# Replacing residues in a minibinder against a Rhodobacterales GFA protein

The target is a putative glutathione-dependent formaldehyde-activating (GFA) protein from Rhodobacterales.

Target sequence: MERTGHCLCEATHYTVTTDAKFGIRCYCGDCRRLSGAGSVAQFAFPAATVTIEGPLKHHFGTADSGNALNFGFCGDCGSPIMKTTTRAEGLIFIYAGSMENTDGLPPLRPVFEEQRPPWDVPLAT

Starting minibinder: GKLFKDMSKAERLAFMEENMDYILALAMADQPPEPESDDPEAIEELKAMPIAEFIDLYLELKNQ

A model of the two together, with the target as the first chain:
């Protein structure tokens, strides 16, 4: 299945040609600061199946574990687009908020849920 | 404790499901809390596995 997405200004856009391997909702401080939200939903795809075009800037970091991180965002508007990590080599994480169609994607697994801020309360199901 | 390589297919699937959130959290910037396990060496085997391989193996076992 083919999916597409883009940043707020639409200058950075991508195509994904496969289903996601898994999805996470991350509550860690880095994800919150990156997004401005209480958590960030993201889906992992095989990196070879994602083609990104347009202005993409990168911020590189190193986790305390030694995991090298590459955060990609639109160079014009700043929208978060992708992340790669050396712990997840071969995969690219796509921030779910940039995707046009998320039907059929795997359920999100929470990570670092103990770091959830008090103002970001899960909705009842 | 039992090693992951010595577990049966059913045991491997259950162990991966039990520890999935921890292993996925290792891809992030923060250190996740260490899980409690009767099989700590099996945890180390999973930690040593690249996450793409971990997920591929999990999906393969789940779909058998």
């Amino acid at each position: 299945m083919e999916r597409t997405g883009h940043c707020l200004c639409e200058a950075t856009h991508y195509t994904v040609t496969t289903d996601a391997k898994f999805g996470i909702r991350c509550y860690c401080g880095d994800c919150r600061r990156l997004s401005g939200a209480g958590s960030v939903a993201q889906f992992a795809f095989p990196a070879a199946t994602v083609t990104i075009e347009g202005p993409l800037k990168h911020h590189f970091g190193t986790a305390d574990s030694g995991n090298a991180l590459n955060f990609g965002f639109c160079g014009d508007c700043g929208s978060p687009i992708m992340k790669t990590t050396t712990r997840a080599e071969g995969l690219i994480f796509i921030y779910a908020g940039s995707m046009e169609n998320t039907d059929g994607l795997p359920p999100l697994r929470p990570v670092f849920e103990e770091q959830r801020p008090p103002w970001d309360v899960p909705l009842a199901t | 404790g039992k090693l992951f390589k010595d577990m049966s297919k059913a045991e491997r699937l259950a162990f991966m499901e039990e520890n999935m959130d921890y292993i996925l959290a290792l891809a992030m910037a923060d250190q996740p809390p260490e899980p409690e396990s009767d099989d700590p060496e099996a945890i180390e085997e999973l930690k040593a596995m690249p996450i793409a391989e971990f997920i591929d193996l999990y999906l393969e076992l789940k779909n058998q």

All structures and outcomes here are predicted by models, and none has been checked in the lab.

## 1. What does L24P/L26Y/I55M do to the starting design?

Prediction: Computed binding goes down sharply, so the starting design remains the parent, the best design so far.

In the parent's first helix, Leu24 rests against target Phe22, Ile24 and Arg109, and Leu26 against target Arg87. Ile55, in the third helix, meets target Lys21 and Phe22. The mutant cannot be placed reliably on the target. Proline disrupts helices and is a natural suspect, but the three replacements cannot be separated.

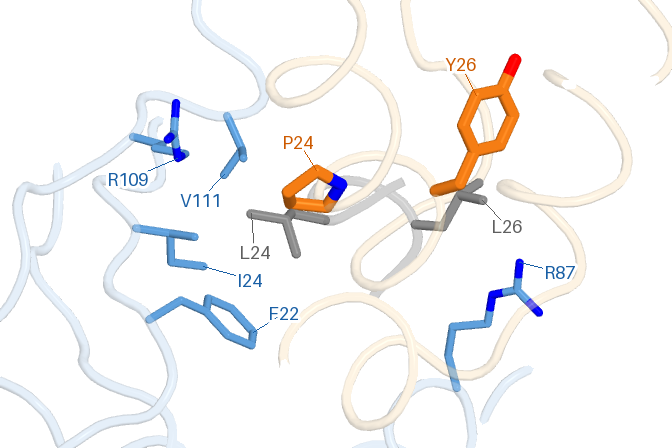
L24P and L26Y near target Phe22, Ile24, Arg87 and Arg109, with old side chains in gray, new ones in orange and target residues in blue. These views use one predicted model apiece and draw its polar contacts as dashes; only those that persist from model to model count as bonds in the text.

## 2. How does A25H/A29L/Q31T fare?

Prediction: This mutant is far inferior by the score.

The parent's Ala25 sits against target Val111 and Phe112. In the loop after the first helix, Ala29 touches target Asp30, and Gln31 touches target Ser65. Again, no dependable bound structure emerges. Both alanines become much larger, so crowding is a plausible cause.

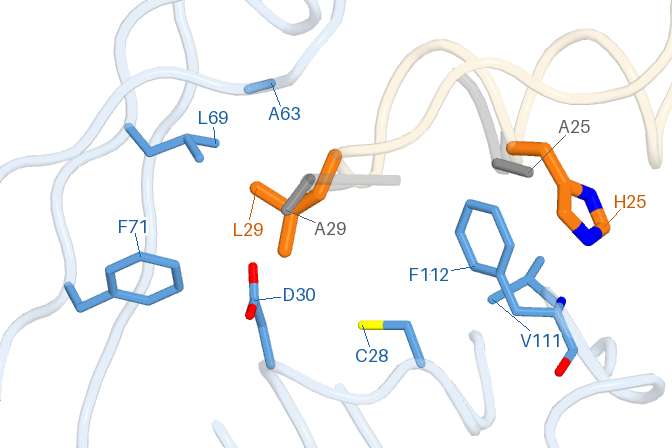
A25H and A29L near target Asp30, Leu69, Val111 and Phe112.

## 3. What happens with D21N/M28Q in the first helix?

Prediction: The mutant comes out ahead in the prediction and becomes the parent.

Binder Asp21 forms a salt bridge with target Arg109. Asn21 instead hydrogen-bonds to the backbone of target Pro110, while binder Glu17 takes over the salt bridge.

At position 28, methionine lies among target Ile24, Cys26, Lys83 and Phe112. Glutamine keeps the Ile24 and Phe112 contacts, hydrogen-bonds to Lys83 and adds a backbone bond to target Asn67. Its polar tip may suit this partly charged site, though either replacement could be responsible.

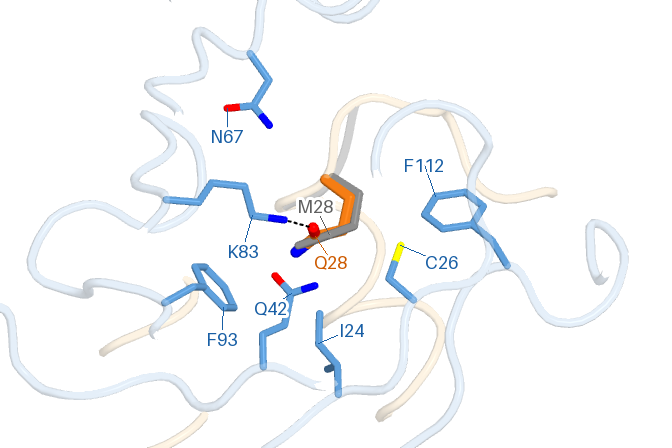
M28Q among target Ile24, Cys26, Asn67, Lys83 and Phe112.

## 4. Where does N21D/P50T/I55W land?

Prediction: It lands far behind, and the parent stays.

Restoring binder Asp21 restores its salt bridge to target Arg109. Position 50, in the loop before the third helix, only grazes target Arg87 as either proline or threonine. Trp55 keeps isoleucine's contacts with target Lys21 and Phe22 and adds a hydrogen bond to the Lys21 backbone. Binder Ala27 loses its backbone bond to target Thr85, but these contacts hardly explain so large a drop.

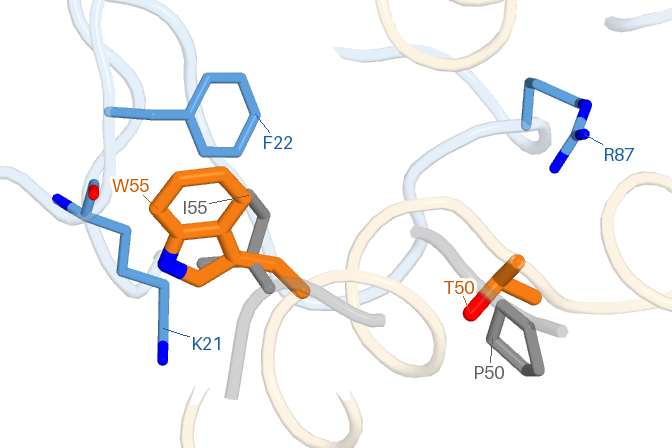
I55W and P50T near target Lys21, Phe22 and Arg87.

## 5. What is the effect of L26M/A27E/I55V?

Prediction: Computed binding goes down a long way.

In the first helix, Ala27's backbone hydrogen-bonds to target Asn67 and Thr85. Glu27 trades those bonds for a salt bridge with target Lys83 and contacts with Arg87 and Phe93. Binder Met26 has less hold on target Arg87 than leucine does, while Val55 keeps isoleucine's partners. Binder Gln28 loses target Ile24 and Asn67, suggesting that the end of the helix sits less well.

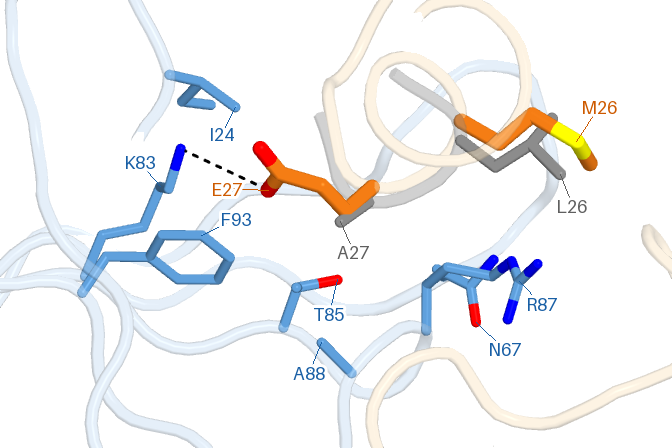
A27E and L26M near target Asn67, Lys83, Thr85, Arg87 and Phe93.

## 6. What does A29Q do in the loop?

Prediction: By the score, the mutant is inferior.

Like alanine, Gln29 touches target Asp30 and Leu69. It adds a hydrogen bond to that aspartate and a backbone bond to target Asp64. However, binder Ala27 and Gln28 lose their backbone bonds to target Asn67, and Ala27 also loses Thr85. The longer side chain seems to gain contacts at its neighbors' expense.

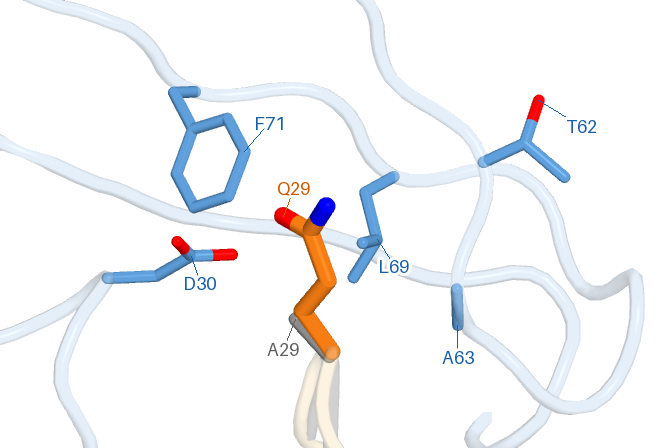
A29Q beside target Asp30, Ala63 and Leu69.

## 7. How does A27E/K47R compare?

Prediction: It comes out behind the parent.

Arg47, in the second helix, keeps lysine's backbone bond to target Arg87. Binder Glu27 again pairs with target Lys83 and touches Phe93, this time keeping the Asn67 bond but not the one to Thr85. Binder Gln28 loses target Ile24, and Ala29 loses target Asp30 and Leu69. The salt bridge may not repay that disturbance, although K47R could also contribute.

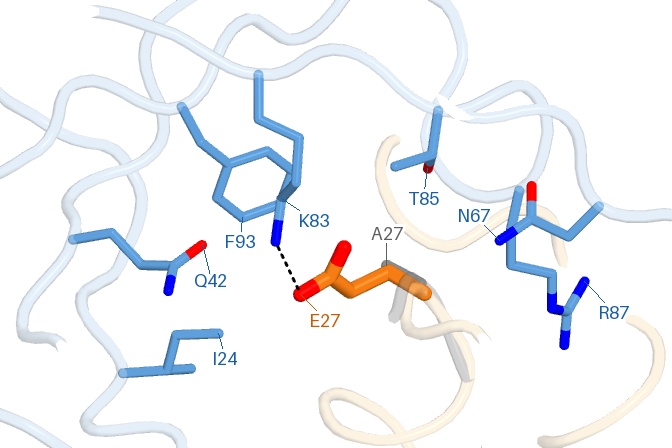
A27E near target Asn67, Lys83, Thr85 and Phe93.

## 8. What does A29G do in the loop?

Prediction: Computed binding goes up, and this mutant is the new parent.

Alanine presses against target Asp30 and Leu69, whereas glycine only brushes them and Ala63. Farther along the loop, binder Pro33 gains contact with target Glu114. Glycine has no side chain and allows backbone angles that other residues resist, which may help the loop settle as it leaves the helix.

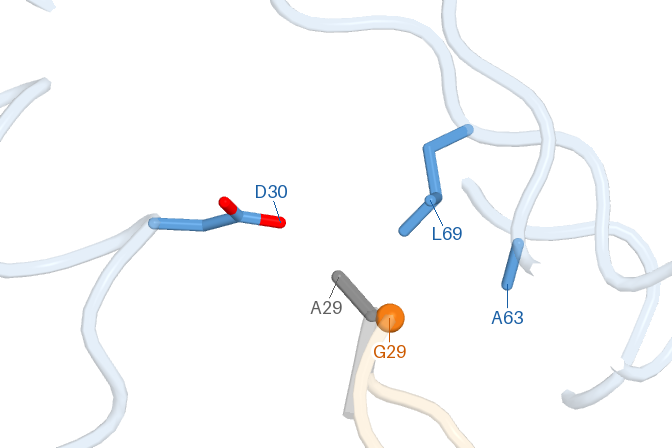
A29G beside target Asp30, Ala63 and Leu69.

## 9. What follows from D56Y in the third helix?

Prediction: The tyrosine mutant falls behind.

Binder Asp56 forms a salt bridge with target Lys21. Tyrosine can lie against the lysine but has no charge to pair with it, and binder Ile55 loses its own Lys21 contact. An acidic partner appears to suit this lysine better than an aromatic ring.

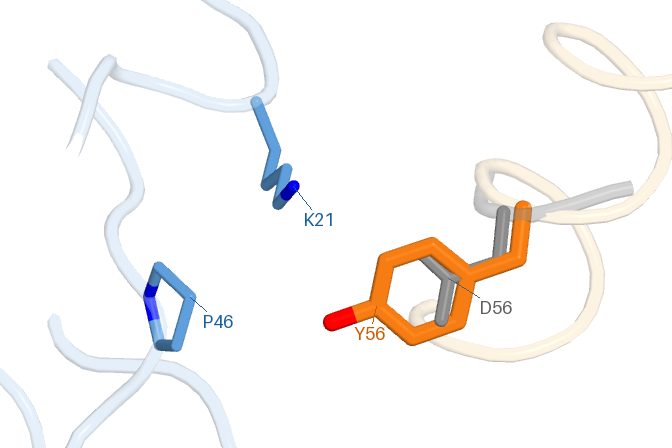
D56Y near target Lys21 and Pro46.

## 10. How does G29W perform?

Prediction: It is inferior to the parent by the score.

Where glycine makes only light contact, tryptophan reaches target Asp30, Leu34, Leu69 and Phe71, and its backbone bonds to Asp64. Yet binder Ala27 and Gln28 lose the same backbone bonds as with A29Q, and binder Asp30 comes close to the like-charged target Asp64. Bulk here probably displaces the surrounding backbone.

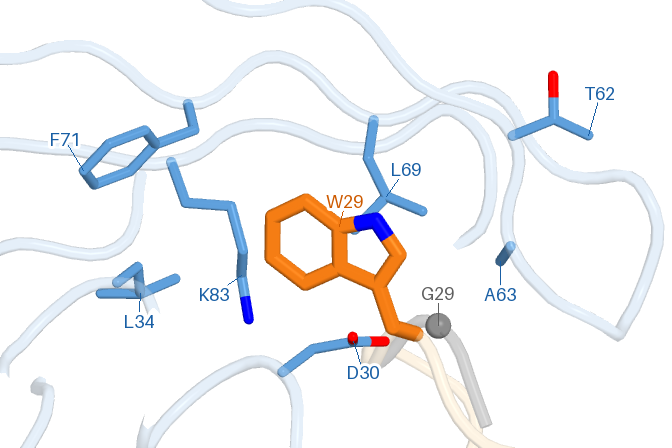
G29W among target Asp30, Leu34, Leu69 and Phe71.

## 11. What does Q28E do at the end of the first helix?

Prediction: Computed binding stays about level, and the parent is kept.

Glutamate turns the hydrogen bond with target Lys83 into a salt bridge, bonds to target Gln42 and exchanges contact with Ile24 for Cys26. Meanwhile, the backbone bonds from binder positions 27 and 28 to target Asn67 and Thr85 disappear. Gains and losses may roughly cancel.

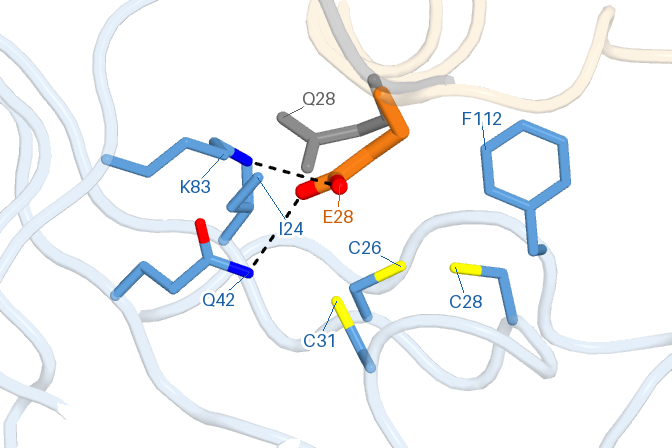
Q28E among target Ile24, Cys26, Gln42, Lys83 and Phe112.

## 12. What is the outcome of D30E/Q31D/A52I?

Prediction: The mutant is superior by the score and takes over as parent.

Binder Asp30 touches target Phe112 and hydrogen-bonds to Gln115. The longer Glu30 keeps Phe112, reaches Ala63 and bonds to the Asp64 backbone instead, despite lying near the negative charges of target Asp30 and Asp64. Binder position 31 remains peripheral, and Ile52 offers target Leu91 a larger nonpolar partner than alanine.

Binder Gln28 gains bonds to target Gln42 and Lys83, although it and Ala27 lose those to Asn67. No single replacement can be credited.

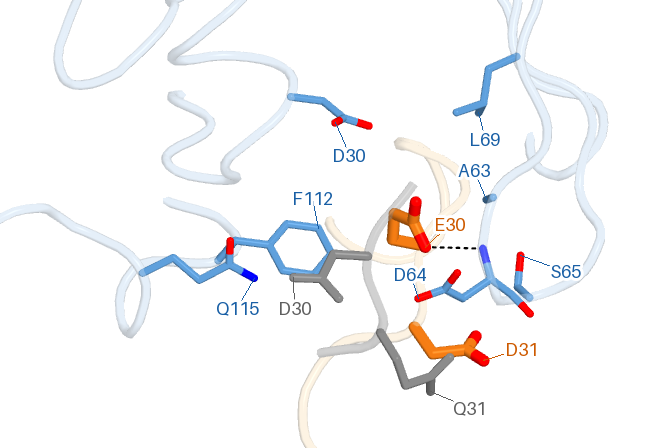
D30E and Q31D near target Asp30, Ala63, Asp64, Ser65 and Phe112.

## 13. What does E17D/A27K/P32K bring?

Prediction: Computed binding goes down steeply.

The binder shifts on the target. Its Asp17, shorter than glutamate, loses the salt bridge to target Arg109. Lys27 gives up alanine's contacts with target Thr85 and Phe93, and Lys32 finds no lasting partner where proline meets target Phe112. Binder Ala25 and Leu26 lose their contacts too, so the disruption extends beyond the replaced residues.

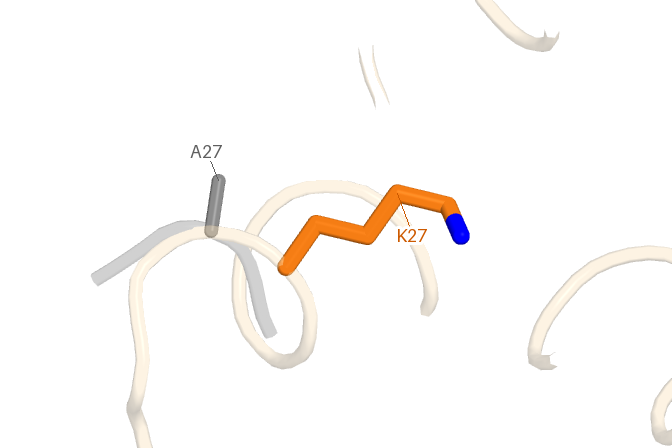
A27K with the old binder laid onto the new pose, where no target residue is near enough to be drawn.

## 14. What happens with M20Q in the first helix?

Prediction: The mutant comes out far behind.

Both methionine and glutamine lie against target Arg109. With glutamine, though, binder Glu17 loses its salt bridge to that arginine, Leu26 loses target Arg87, and Ala27 loses target Thr85. Methionine's nonpolar chain may hold the arginine and the helix in an arrangement that a polar amide cannot support.

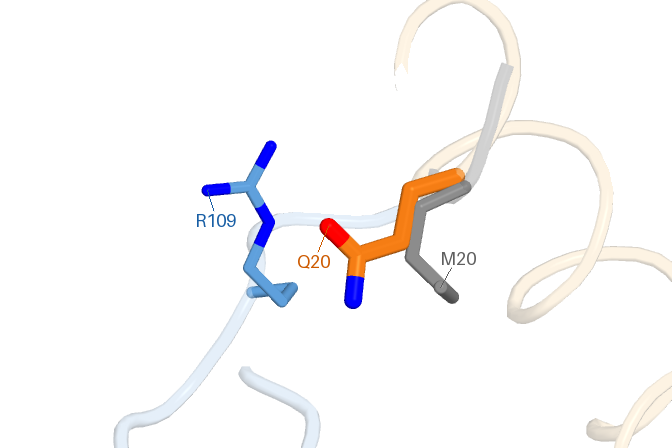
M20Q beside target Arg109.

## 15. How does A27L fare?

Prediction: By the score, it is far inferior.

Leucine keeps alanine's backbone bond to target Thr85, regains the one to Asn67 and exchanges Phe93 for Phe22, Arg87 and Ala88. However, binder Leu26 loses target Arg87, and Asn21 moves from target Arg109 to Pro110. The extra bulk may reseat the helix, though the contacts do not account for the size of the loss.

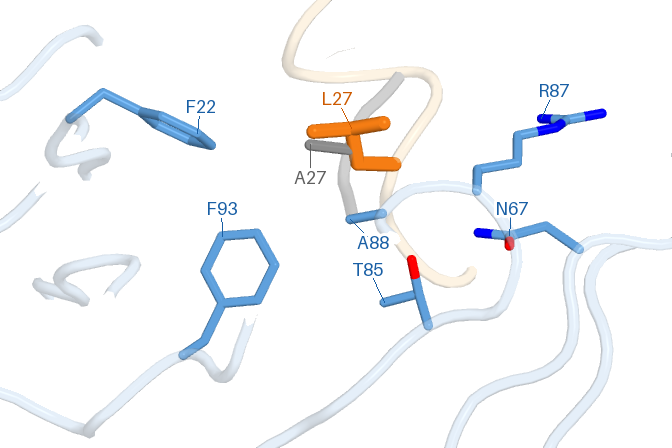
A27L among target Phe22, Thr85, Arg87, Ala88 and Phe93.

## 16. What does E30Y/D31S do in the loop?

Prediction: The mutant is roughly even with the parent by the score and is not carried forward.

Two negative charges leave an acidic part of the target. Binder Tyr30 keeps glutamate's contacts with target Ala63 and Phe112, adds Cys28 and Leu69, and hydrogen-bonds to target Asp30. Binder Ser31 bonds to target Asp64. These apparent gains may be offset as binder Leu26, Ala27 and Gly29 lose target Arg87, Thr85 and Asn67, respectively.

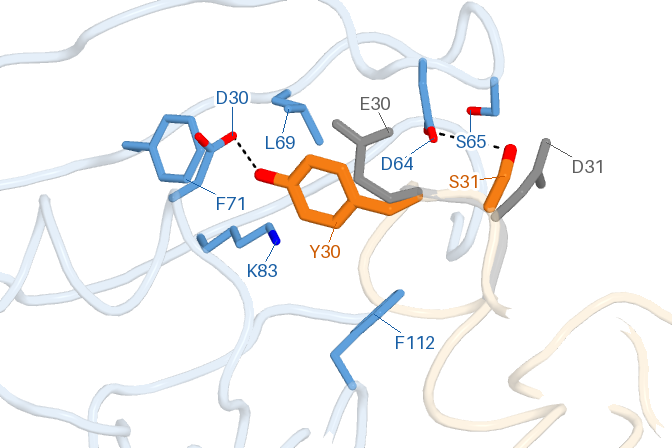
E30Y and D31S near target Asp30, Asp64, Leu69 and Phe112.

## 17. Where does M20R/A27I/I55L land?

Prediction: Computed binding goes down heavily, leaving the parent in place.

Binder Arg20 still touches target Arg109, but now sets one positive charge beside another. Ile27 meets target Phe22 in place of alanine's Thr85 and Phe93. Leu55 loses isoleucine's contact with target Lys21 and only skims Phe22. Any of the three could contribute.

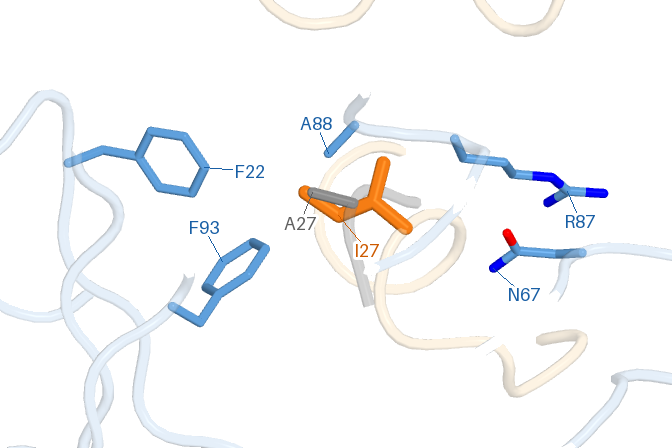
A27I near target Phe22, Arg87, Ala88 and Phe93.

## The best design

Mutant 12 is the overall best, carrying D21N/M28Q/A29G/D30E/Q31D/A52I. It comes out far ahead of the starting design in the prediction, with a confidently modelled interface.

Final sequence: GKLFKDMSKAERLAFMEENMNYILALAQGEDPPEPESDDPEAIEELKAMPIIEFIDLYLELKNQ

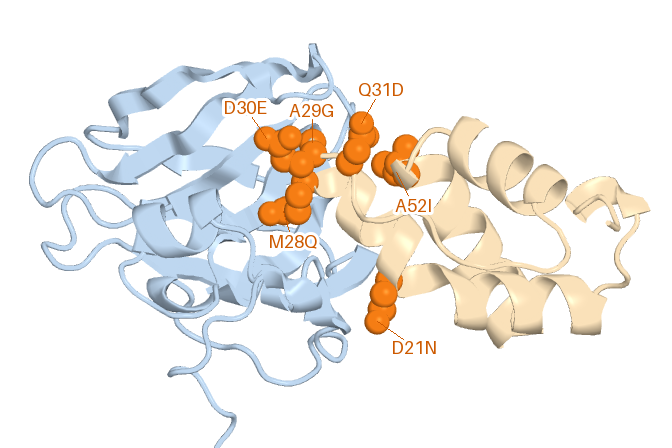
The final complex, with the target in pale blue, the binder in pale orange and side chains that differ from the start as orange spheres.

## What the predictions favor against this target

The binder's first helix carries much of the interface. Around target Arg109, the predictions favor nonpolar Met20, accompanied by acidic Glu17 and neutral, polar Asn21. Binder Leu24 covers target Phe22 and Ile24, small Ala25 fits against Val111 and Phe112, and Leu26 meets Arg87. Position 28 suits a long polar side chain that reaches target Gln42 and Lys83, with glutamine and glutamate about equal.

Small residues are favored on either side of it. Every mutant that enlarges Ala27 falls behind, although only leucine is tested alone. At position 29, glycine is preferred to alanine, glutamine and tryptophan. Positions 30 and 31 are more tolerant, accepting Glu/Asp or Tyr/Ser, while binder Pro32 and Pro33 rest against target Phe112 and Glu114.

Binder Lys47 bonds to target Arg87 through its backbone. In the third helix, nonpolar Ile51, Ile52 and Ile55 cover the patch around target Phe22 and Leu91, and acidic Asp56 pairs with target Lys21. Ile55 is worth keeping, though its alternatives appear only alongside other replacements.

The predictions argue against bulk at binder positions 27 and 29, a polar residue at 20 and loss of the charge at 56. They also caution against counting a new salt bridge or a larger contact patch as progress when neighboring residues lose their hold.